The target was a helix-turn-helix transcriptional regulator from Brevundimonas, possibly a single domain of the protein.

Target sequence: MTDDKPSIVGAPSVFATLCTKQAARLLGCSNRTLEDWRLRGDGPRFLKLGRSVRYRMADLAAFMDKRTFSNTGEALAAY

The binder was an antibody Fv. Starting sequences: VH: QVQLVESGPGLVQPSQSLSITCTVSGFSLTDSQIHWVRQSPGKGLEWLGVITADDFPVYNAAFISRLSITKDNSKSQVFFKMNSLQPNDTAVYYCDRIPVYRPDEEYWGQGTLVTVSA VL: DVLMTQSPLSLPVSLGDQASISCRSSQTLDEDDDDNTLEWYLQKPGQSPKLLIYKISNRGYGVPDRFSGSGSGTDFTLKISRVEAEDLGVYYCFQELGERFTFGGGTKLEIK

Predicted structure:
């Protein structure tokens, strides 16, 4: 069910997830940065899968989009 | 008190679909994961898939082509559907709760036996 | 898939004995990061499995301290310091490497 994202139906695993190490590599930051962000609520959204933390690619992309600005004025207005 | 109860058909004919409902109480599906596991004499315990607190399903690759897990948070129900059953799918099927923020806890249903006639 | 091989298949004990159960994985579990985990479960006759140990060495809620888990790499061990009658049943290890969740084949702890 997607709601939203119908083109995902039928893929081998419905959605791929990344572990903290893989997500950190993708974002260009350390595992510790992601772990600190999880504690503060400042980073990408994450899932608990079993006893592990996982990140969906869509959530990592959304996090990067929110931190992208076209100019300094746009960044200052966001605060 | 936390409780999970699987409700399924008991007997299924070959090539038919299996639908099992896991009805939960004592917790919210929005703060727990629900895993599905089956147990058979020939294959032991097998993990089938999970639906997360955020409604994100993940499936065992061996079952992805015929398995669907969904839920209705307001009804406290999780729905397991598997297509194209064969006799080697005969097993006890369990739903299994892991709370998002309590990794030291886990709660299994009593299981429901599903027999696929030979 | 990651194969989880348990030994022994059957472990006869006397009450009060120490017991040791081994689980070996076909791939390294703990070198990639904190996200790789291994659990231990006990299934008593007629019951569903119950969590004993999570993340290699942490006891589940309400699990007695006579249970301990250890290991790294591909070799993991569950120890019971003094077996009691309530400990009898089948023990399973379980791993969470990536999205590949697999159980071991089980070790039956039984009275000699």
């Amino acid at each position: 069910m997607t709601d939203d994202k119908p083109s995902i139906v039928g893929a081998p695993s419905v959605f791929a997830t990344l572990c903290t190490k893989q997500a950190a590599r993708l974002l260009g930051c350390s595992n510790r940065t992601l772990e600190d962000w999880r504690l503060r609520g400042d980073g990408p959204r994450f899932l608990k899968l079993g006893r592990s933390v996982r990140y969906r690619m869509a959530d990592l992309a959304a996090f990067m989009d929110k931190r992208t600005f076209s100019n300094t004025g746009e960044a200052l207005a966001a605060y | 008190q936390v409780q999970l109860v699987e409700s399924g058909p008991g007997l299924v004919q070959p090539s038919q679909s299996l639908s099992i409902t896991c009805t939960v109480s004592g917790f919210s599906l929005t703060d727990s994961q629900i895993h599905w596991v089956r147990q058979s004499p020939g294959k032991g315990l097998e993990w089938l898939g999970v639906i997360t607190a955020d409604d994100f399903p993940v499936y065992n690759a061996a079952f992805i082509s015929r398995l669907s897990i969904t839920k209705d948070n307001s009804k406290s129900q999780v729905f397991f559907k598997m297509n194209s059953l064969q006799p080697n799918d005969t097993a006890v099927y369990y739903c299994d709760r892991i709370p998002v923020y309590r990794p030291d806890e886990e709660y299994w249903g009593q299981g429901t036996l599903v027999t696929v006639s030979a | 898939d990651v194969l989880m091989t348990q030994s022994p298949l059957s472990l006869p004990v006397s009450l009060g004995d120490q017991a040791s159960i081994s689980c070996r994985s076909s791939q390294t579990l703990d070198e990639d990061d904190d996200d790789n985990t291994l659990e231990w479960y006990l299934q008593k006759p007629g019951q569903s499995p119950k969590l004993l140990i999570y993340k290699i060495s942490n006891r589940g809620y309400g699990v007695p301290d006579r249970f301990s888990g250890s290991g790294s790499g591909t070799d993991f061990t569950l120890k019971i310091s003094r077996v009691e009658a309530e400990d009898l049943g089948v023990y399973y290890c379980f791993q969470e490497l990536g999205e590949r969740f697999t159980f071991g084949g089980g070790t039956k702890l039984e009275i000699k």

The site centred on two short target strands, L47 to L49 and S52 to R54, and the G50–R51 turn between them. T17, C19, T20, R45, R56 and D59 lay around them. Binder residues carry H: for the heavy chain or L: for the light chain, and target residues have no prefix. Numbering is sequential along each chain and follows no antibody scheme.

All structures and outcomes here are a model's predictions, plausible but never checked by experiment. Each mutant was compared with the parent sequence, meaning the best design up to that point.

## Mutant 1: H:Q33W

H:Q33W weakened the modelled interaction. In CDR-H1, the glutamine had hydrogen-bonded to the backbone of K48 and G50 while resting against L49 and G50. The mutant could not be placed reliably on the target. A rigid indole was probably a poor substitute for a slim amide so near the target's main chain.

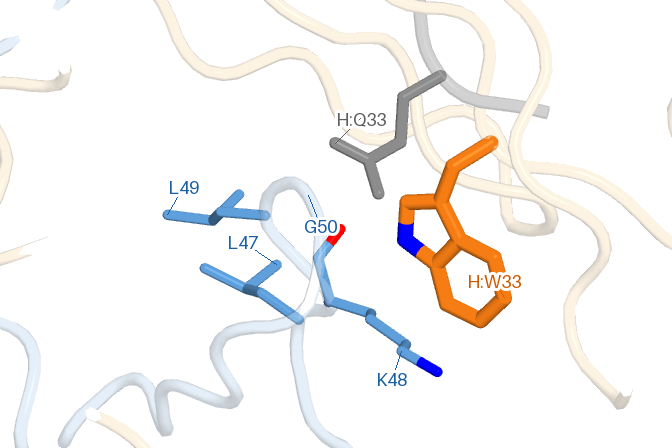
H:Q33W beside target L47, K48, L49 and G50, with the old side chain gray, the new one orange and target residues blue. Each close-up shows one of several predicted models, with close polar atoms joined by dashes; the description keeps to bonds found in a majority of the models.

## Mutant 2: H:D54R

With H:D54R, the modelled interaction got stronger. The CDR-H2 aspartate had only grazed R45 and L47. Arginine lay against both and formed a salt bridge with D59, which may have offset its nearness to the positive charges of R45 and R56. The binder also moved, and L:D35 lost its hydrogen bonds to T20. This mutant became the parent sequence.

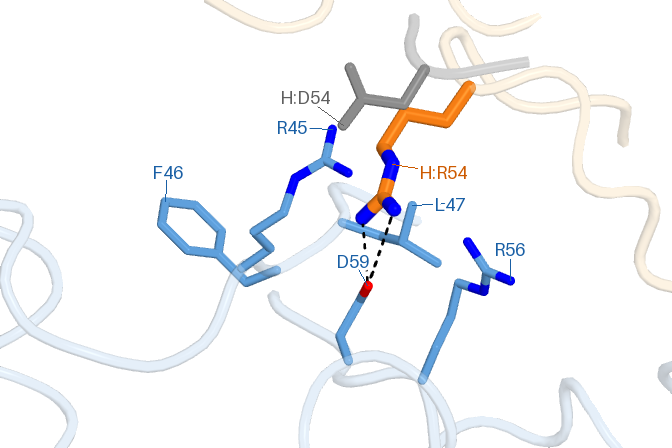
H:D54R with target R45, F46, L47, R56 and D59.

## Mutant 3: L:E99Q

The modelled interaction was weaker after L:E99Q. Glutamine still hydrogen-bonded to T17 from CDR-L3 and now touched L49, but it lacked the glutamate's salt bridge with target R54. The two side chains are nearly the same shape, so the missing charge was the likely cause.

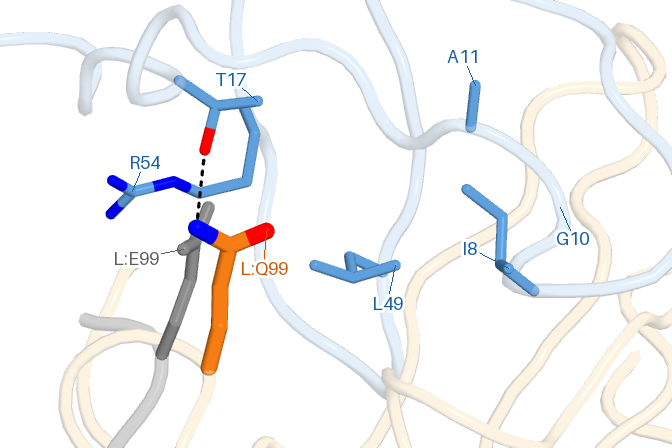
L:E99Q with target T17, L49 and R54 among the surrounding residues.

## Mutant 4: L:Y54Q

L:Y54Q left the modelled interaction about the same and was not kept. The framework tyrosine had leaned on R51, whereas glutamine hydrogen-bonded to it. R51 also gained contact with H:P103 and a salt bridge with L:E96, but lost H:I98 and H:E105 as partners. These exchanges apparently balanced out.

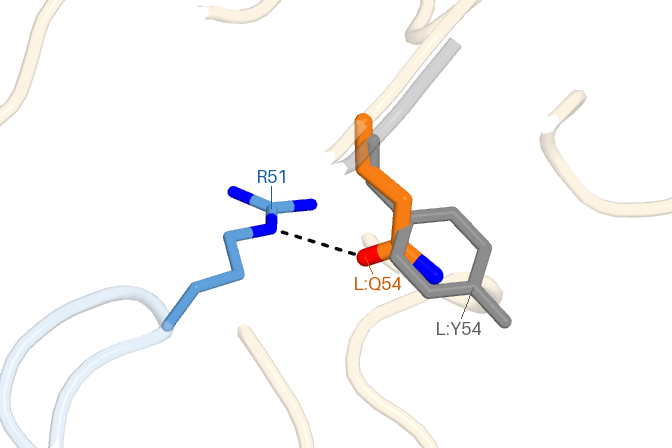
L:Y54Q next to target R51.

## Mutant 5: H:F56M

A weaker modelled interaction followed H:F56M. The CDR-H2 phenylalanine had covered F15, L47 and R56, and methionine kept only the latter two. H:R54 lost its hold on L47 and D59, and H:V100 left K48, although L:D35 regained T20. The flexible side chain may have supported this edge of the interface less well.

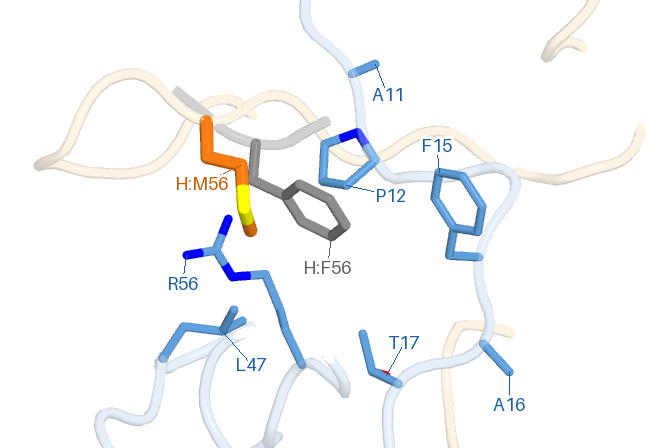
H:F56M with target residues including F15, L47 and R56.

## Mutant 6: L:E96Q

L:E96Q strengthened the modelled interaction and was carried forward. The CDR-L3 glutamate had touched G50 and hydrogen-bonded to the R51 backbone. Glutamine bonded to the backbone of both L49 and R51, and also to S52. An amide can donate as well as accept hydrogen bonds, which probably suited this turn. L:F101 gained contact with G50, while the H:E105 bond to R51 and a salt bridge between L:D34 and R38 disappeared.

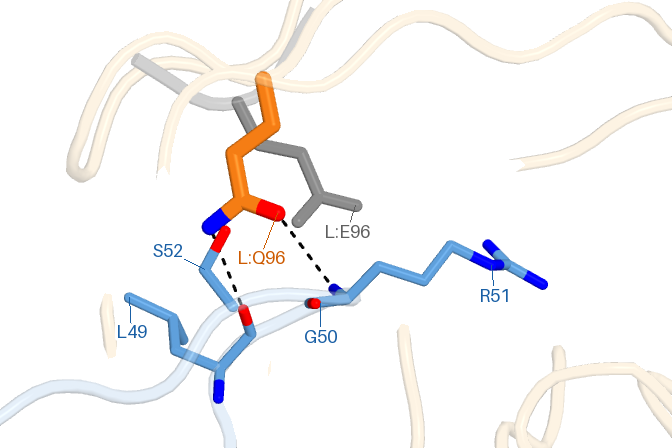
L:E96Q at target L49, G50, R51 and S52.

## Mutant 7: H:F56W + L:F101Y

Together, H:F56W + L:F101Y made the modelled interaction much weaker. In the parent sequence, H:F56 lay against T17, L47 and R56, and L:F101 in CDR-L3 against L49 and G50. No dependable binding arrangement emerged for the mutant. Either larger ring could have crowded the surface, but their effects were not separated.

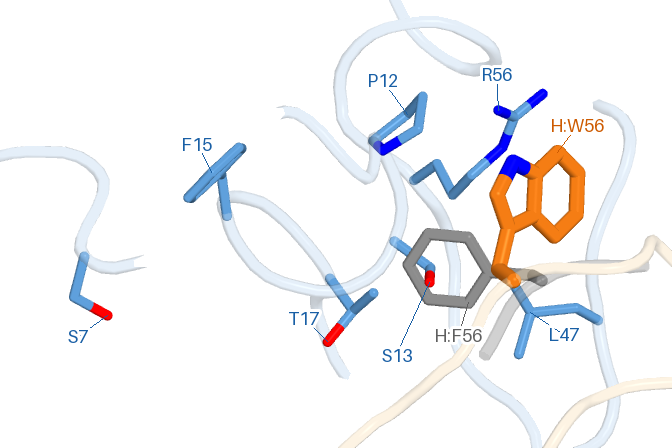
H:F56W with target residues including T17, L47 and R56.

## Mutant 8: L:T37R

The modelled interaction weakened sharply with L:T37R. The CDR-L1 threonine had sat against R51, and the model found no convincing placement for the mutant. A long, positive side chain plausibly crowded and repelled that target arginine.

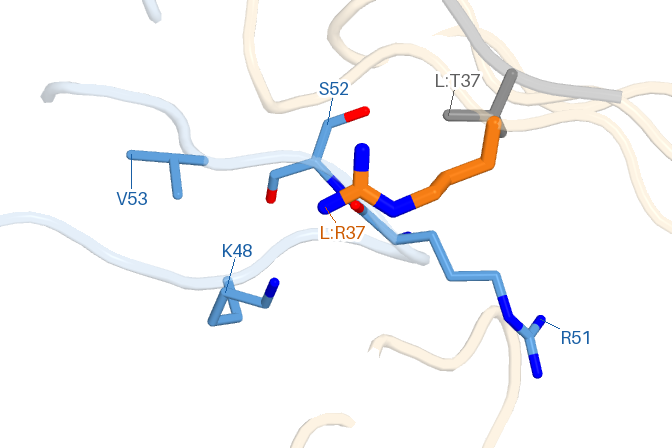
L:T37R, overlaid on the parent sequence's pose, with target K48, R51, S52 and V53.

## Mutant 9: H:F56L

H:F56L made no real difference to the modelled interaction, so phenylalanine stayed. Leucine only brushed T17, L47 and R56, where the ring had made fuller contact. An aromatic side chain therefore seemed dispensable, though the contacts did not explain why leucine was tolerated when methionine had not been.

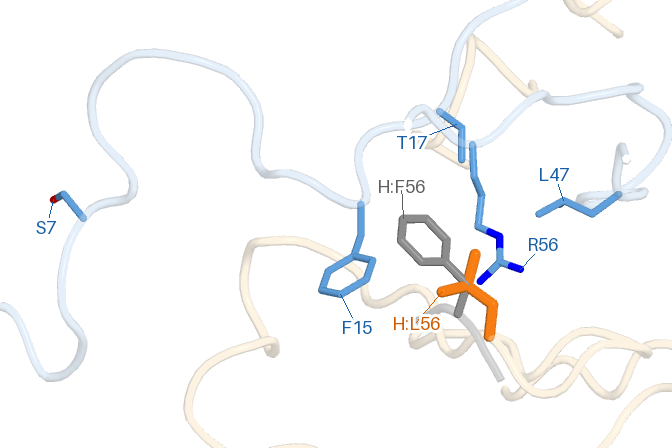
H:F56L with target S7, F15, T17, L47 and R56.

## Mutant 10: L:E99L

L:E99L gave a weaker modelled interaction. In this parent sequence, the glutamate hydrogen-bonded to the side chain and backbone of T17 and touched L49. Leucine could not make those bonds and lay against V14 and target R54 instead. New L:D34 contacts with T20, R38 and S52 did not make up the difference. Taken with L:E99Q, this suggested a preference for a carboxylate.

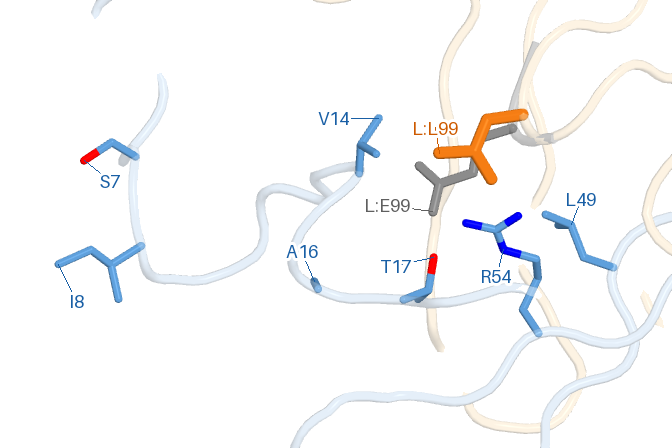
L:E99L with target residues including V14, T17, L49 and R54.

## Mutant 11: L:D35A

After L:D35A, the modelled interaction was far weaker. The CDR-L1 aspartate had rested against S52 and hydrogen-bonded to it through its own backbone. Alanine could in principle keep that bond, yet the mutant's position on the target was uncertain. The aspartate may have helped shape the loop or complement the basic surface.

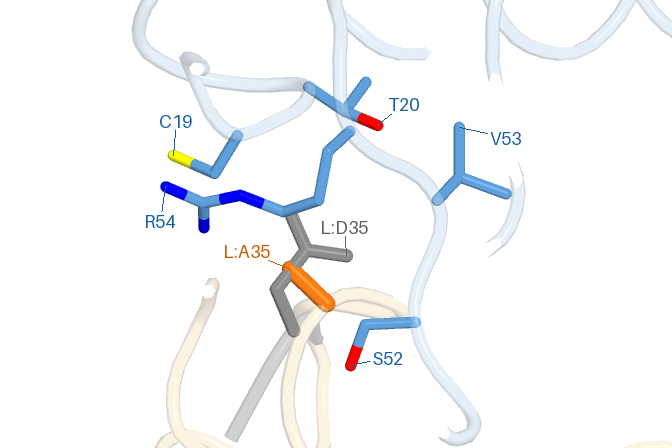
L:D35A, overlaid on the parent sequence's pose, with target C19, T20, S52, V53 and R54.

## Mutant 12: H:R54Y

Substituting H:R54Y weakened the modelled interaction. Arginine had touched R45, hydrogen-bonded to the F46 backbone and paired with D59, whereas tyrosine simply lay against L47. H:F56 lost T17, and H:E105 regained its bond to R51. The ring seemed to add bulk at a charged patch without any polar contact in return.

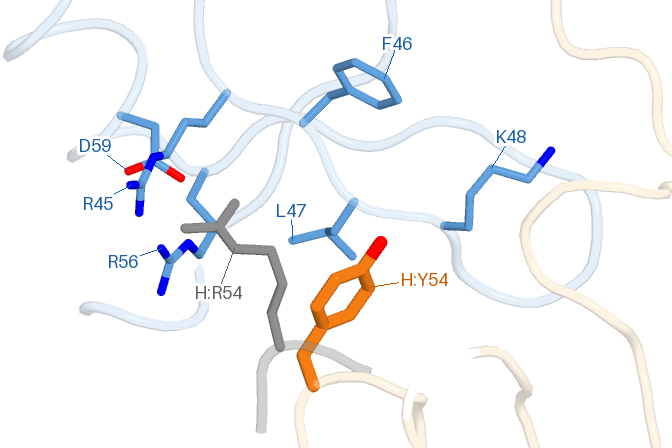
H:R54Y with target R45, F46, L47, K48, R56 and D59.

## Mutant 13: L:D34H

L:D34H greatly weakened the modelled interaction. This CDR-L1 aspartate had been near the similarly charged E35, so replacing it might have relieved repulsion. Instead, the model could not dock the mutant with confidence. The contacts did not explain this, although a role in loop shape or overall charge was possible.

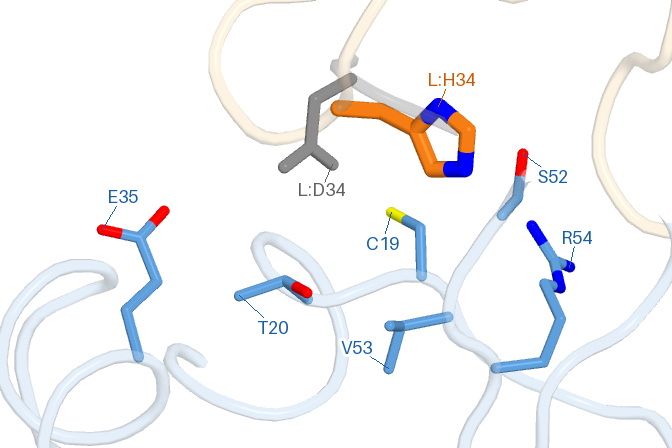
L:D34H, overlaid on the parent sequence's pose, with target residues including T20, E35 and S52.

## Mutant 14: H:V58Y + H:P103D

The modelled interaction grew stronger with H:V58Y + H:P103D, and the pair entered the parent sequence. In CDR-H2, valine had reached only L49, while tyrosine spanned T17, L47 and L49 as H:F56 gave up T17. In CDR-H3, aspartate kept the proline's backbone hydrogen bond to R51, settled against that residue and added a salt bridge with K48. Both wider coverage and charge pairing could have helped, but neither substitution was tried alone.

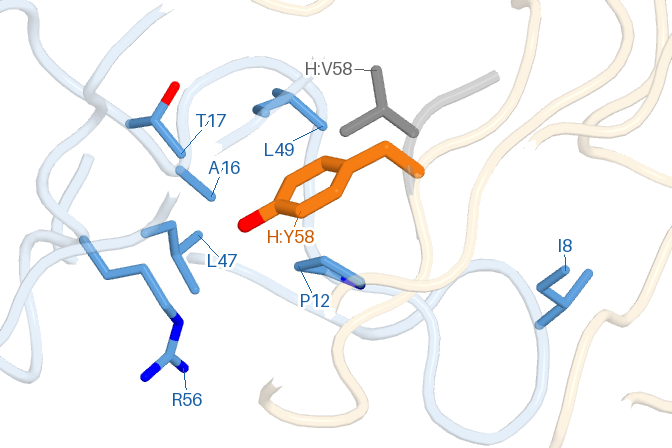
H:V58Y with target residues including T17, L47 and L49.

## Mutant 15: H:R54D

The reversion H:R54D left the modelled interaction essentially unchanged, and arginine was retained. Aspartate made only glancing contact with R45, F46 and L47. It lost the F46 hydrogen bond and D59 salt bridge, but also removed a positive charge from beside R45 and R56. Arginine's earlier advantage apparently depended on the rest of the sequence.

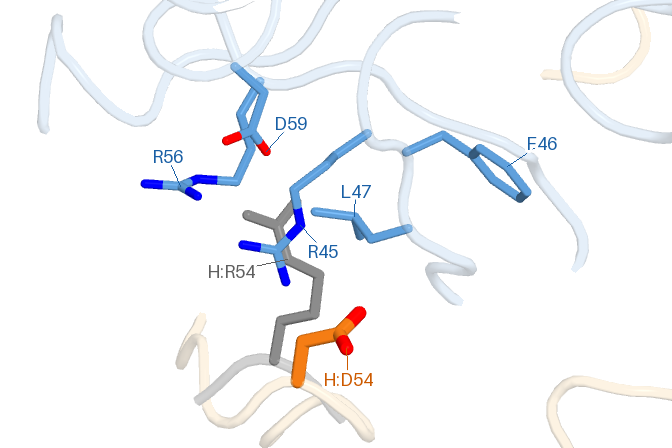
H:R54D with target R45, F46, L47, R56 and D59.

## Mutant 16: L:D35L + L:G98A

L:D35L + L:G98A produced a much weaker modelled interaction. Leucine touched C19 and lost the aspartate's contacts with S52. In CDR-L3, glycine had skimmed L49 and target R54, while alanine just reached I8. The binder repositioned, and H:R54 lost R45 and F46, although L:D34 gained T20 and H:E105 bonded to R51. The result echoed L:D35A, but L:G98A may also have contributed.

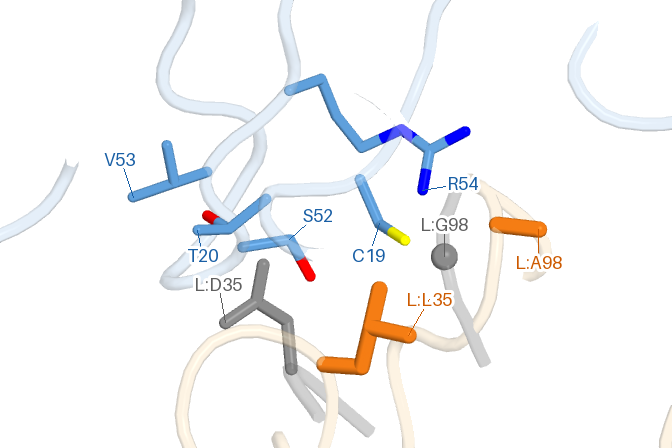
L:D35L + L:G98A with target C19, T20, S52, V53 and R54.

## What the predictions favored

The best design was mutant 14, carrying H:D54R + H:V58Y + H:P103D + L:E96Q. Its modelled interaction was far stronger than the starting design's, and the interface was predicted with moderate confidence.

Final sequences: VH: QVQLVESGPGLVQPSQSLSITCTVSGFSLTDSQIHWVRQSPGKGLEWLGVITARDFPYYNAAFISRLSITKDNSKSQVFFKMNSLQPNDTAVYYCDRIPVYRDDEEYWGQGTLVTVSA VL: DVLMTQSPLSLPVSLGDQASISCRSSQTLDEDDDDNTLEWYLQKPGQSPKLLIYKISNRGYGVPDRFSGSGSGTDFTLKISRVEAEDLGVYYCFQQLGERFTFGGGTKLEIK

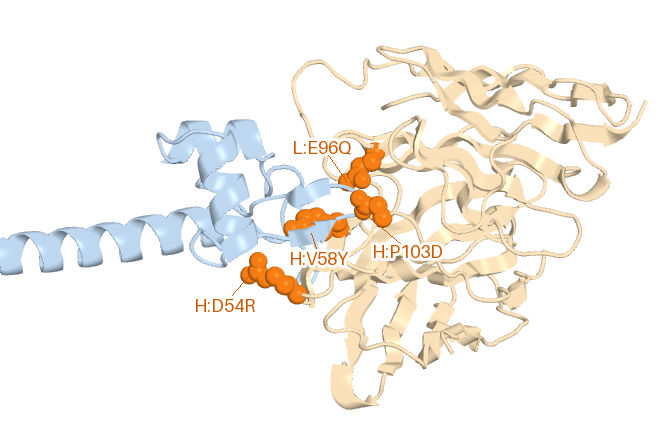
The final complex, with the target pale blue, the binder pale orange and side chains that differ from the start as orange spheres.

The predictions favored a binder wrapped around the target's K48 to S52 segment. R51 was its hub, paired with H:E106, hydrogen-bonded by L:Y41 and H:D103, and enclosed by residues including H:I98 and a small, neutral L:T37. Glutamines at H:33 and L:96 suited the exposed backbone of the turn, and aspartate at H:103 complemented K48.

The L47 and L49 face favored hydrophobic cover from phenylalanine or leucine at H:56, with tyrosine at H:58 and phenylalanine at L:101 alongside. The predictions also favored keeping the acids L:D34, L:D35 and L:E99. H:54 ultimately accepted arginine or aspartate, and L:54 tolerated tyrosine or glutamine.

The changes to avoid, according to the model, were removing those light-chain acids, placing arginine at L:37 beside R51, and introducing tryptophan at H:33, tyrosine at H:54 or methionine at H:56. Enlarging the H:56 and L:101 rings together was also disfavored.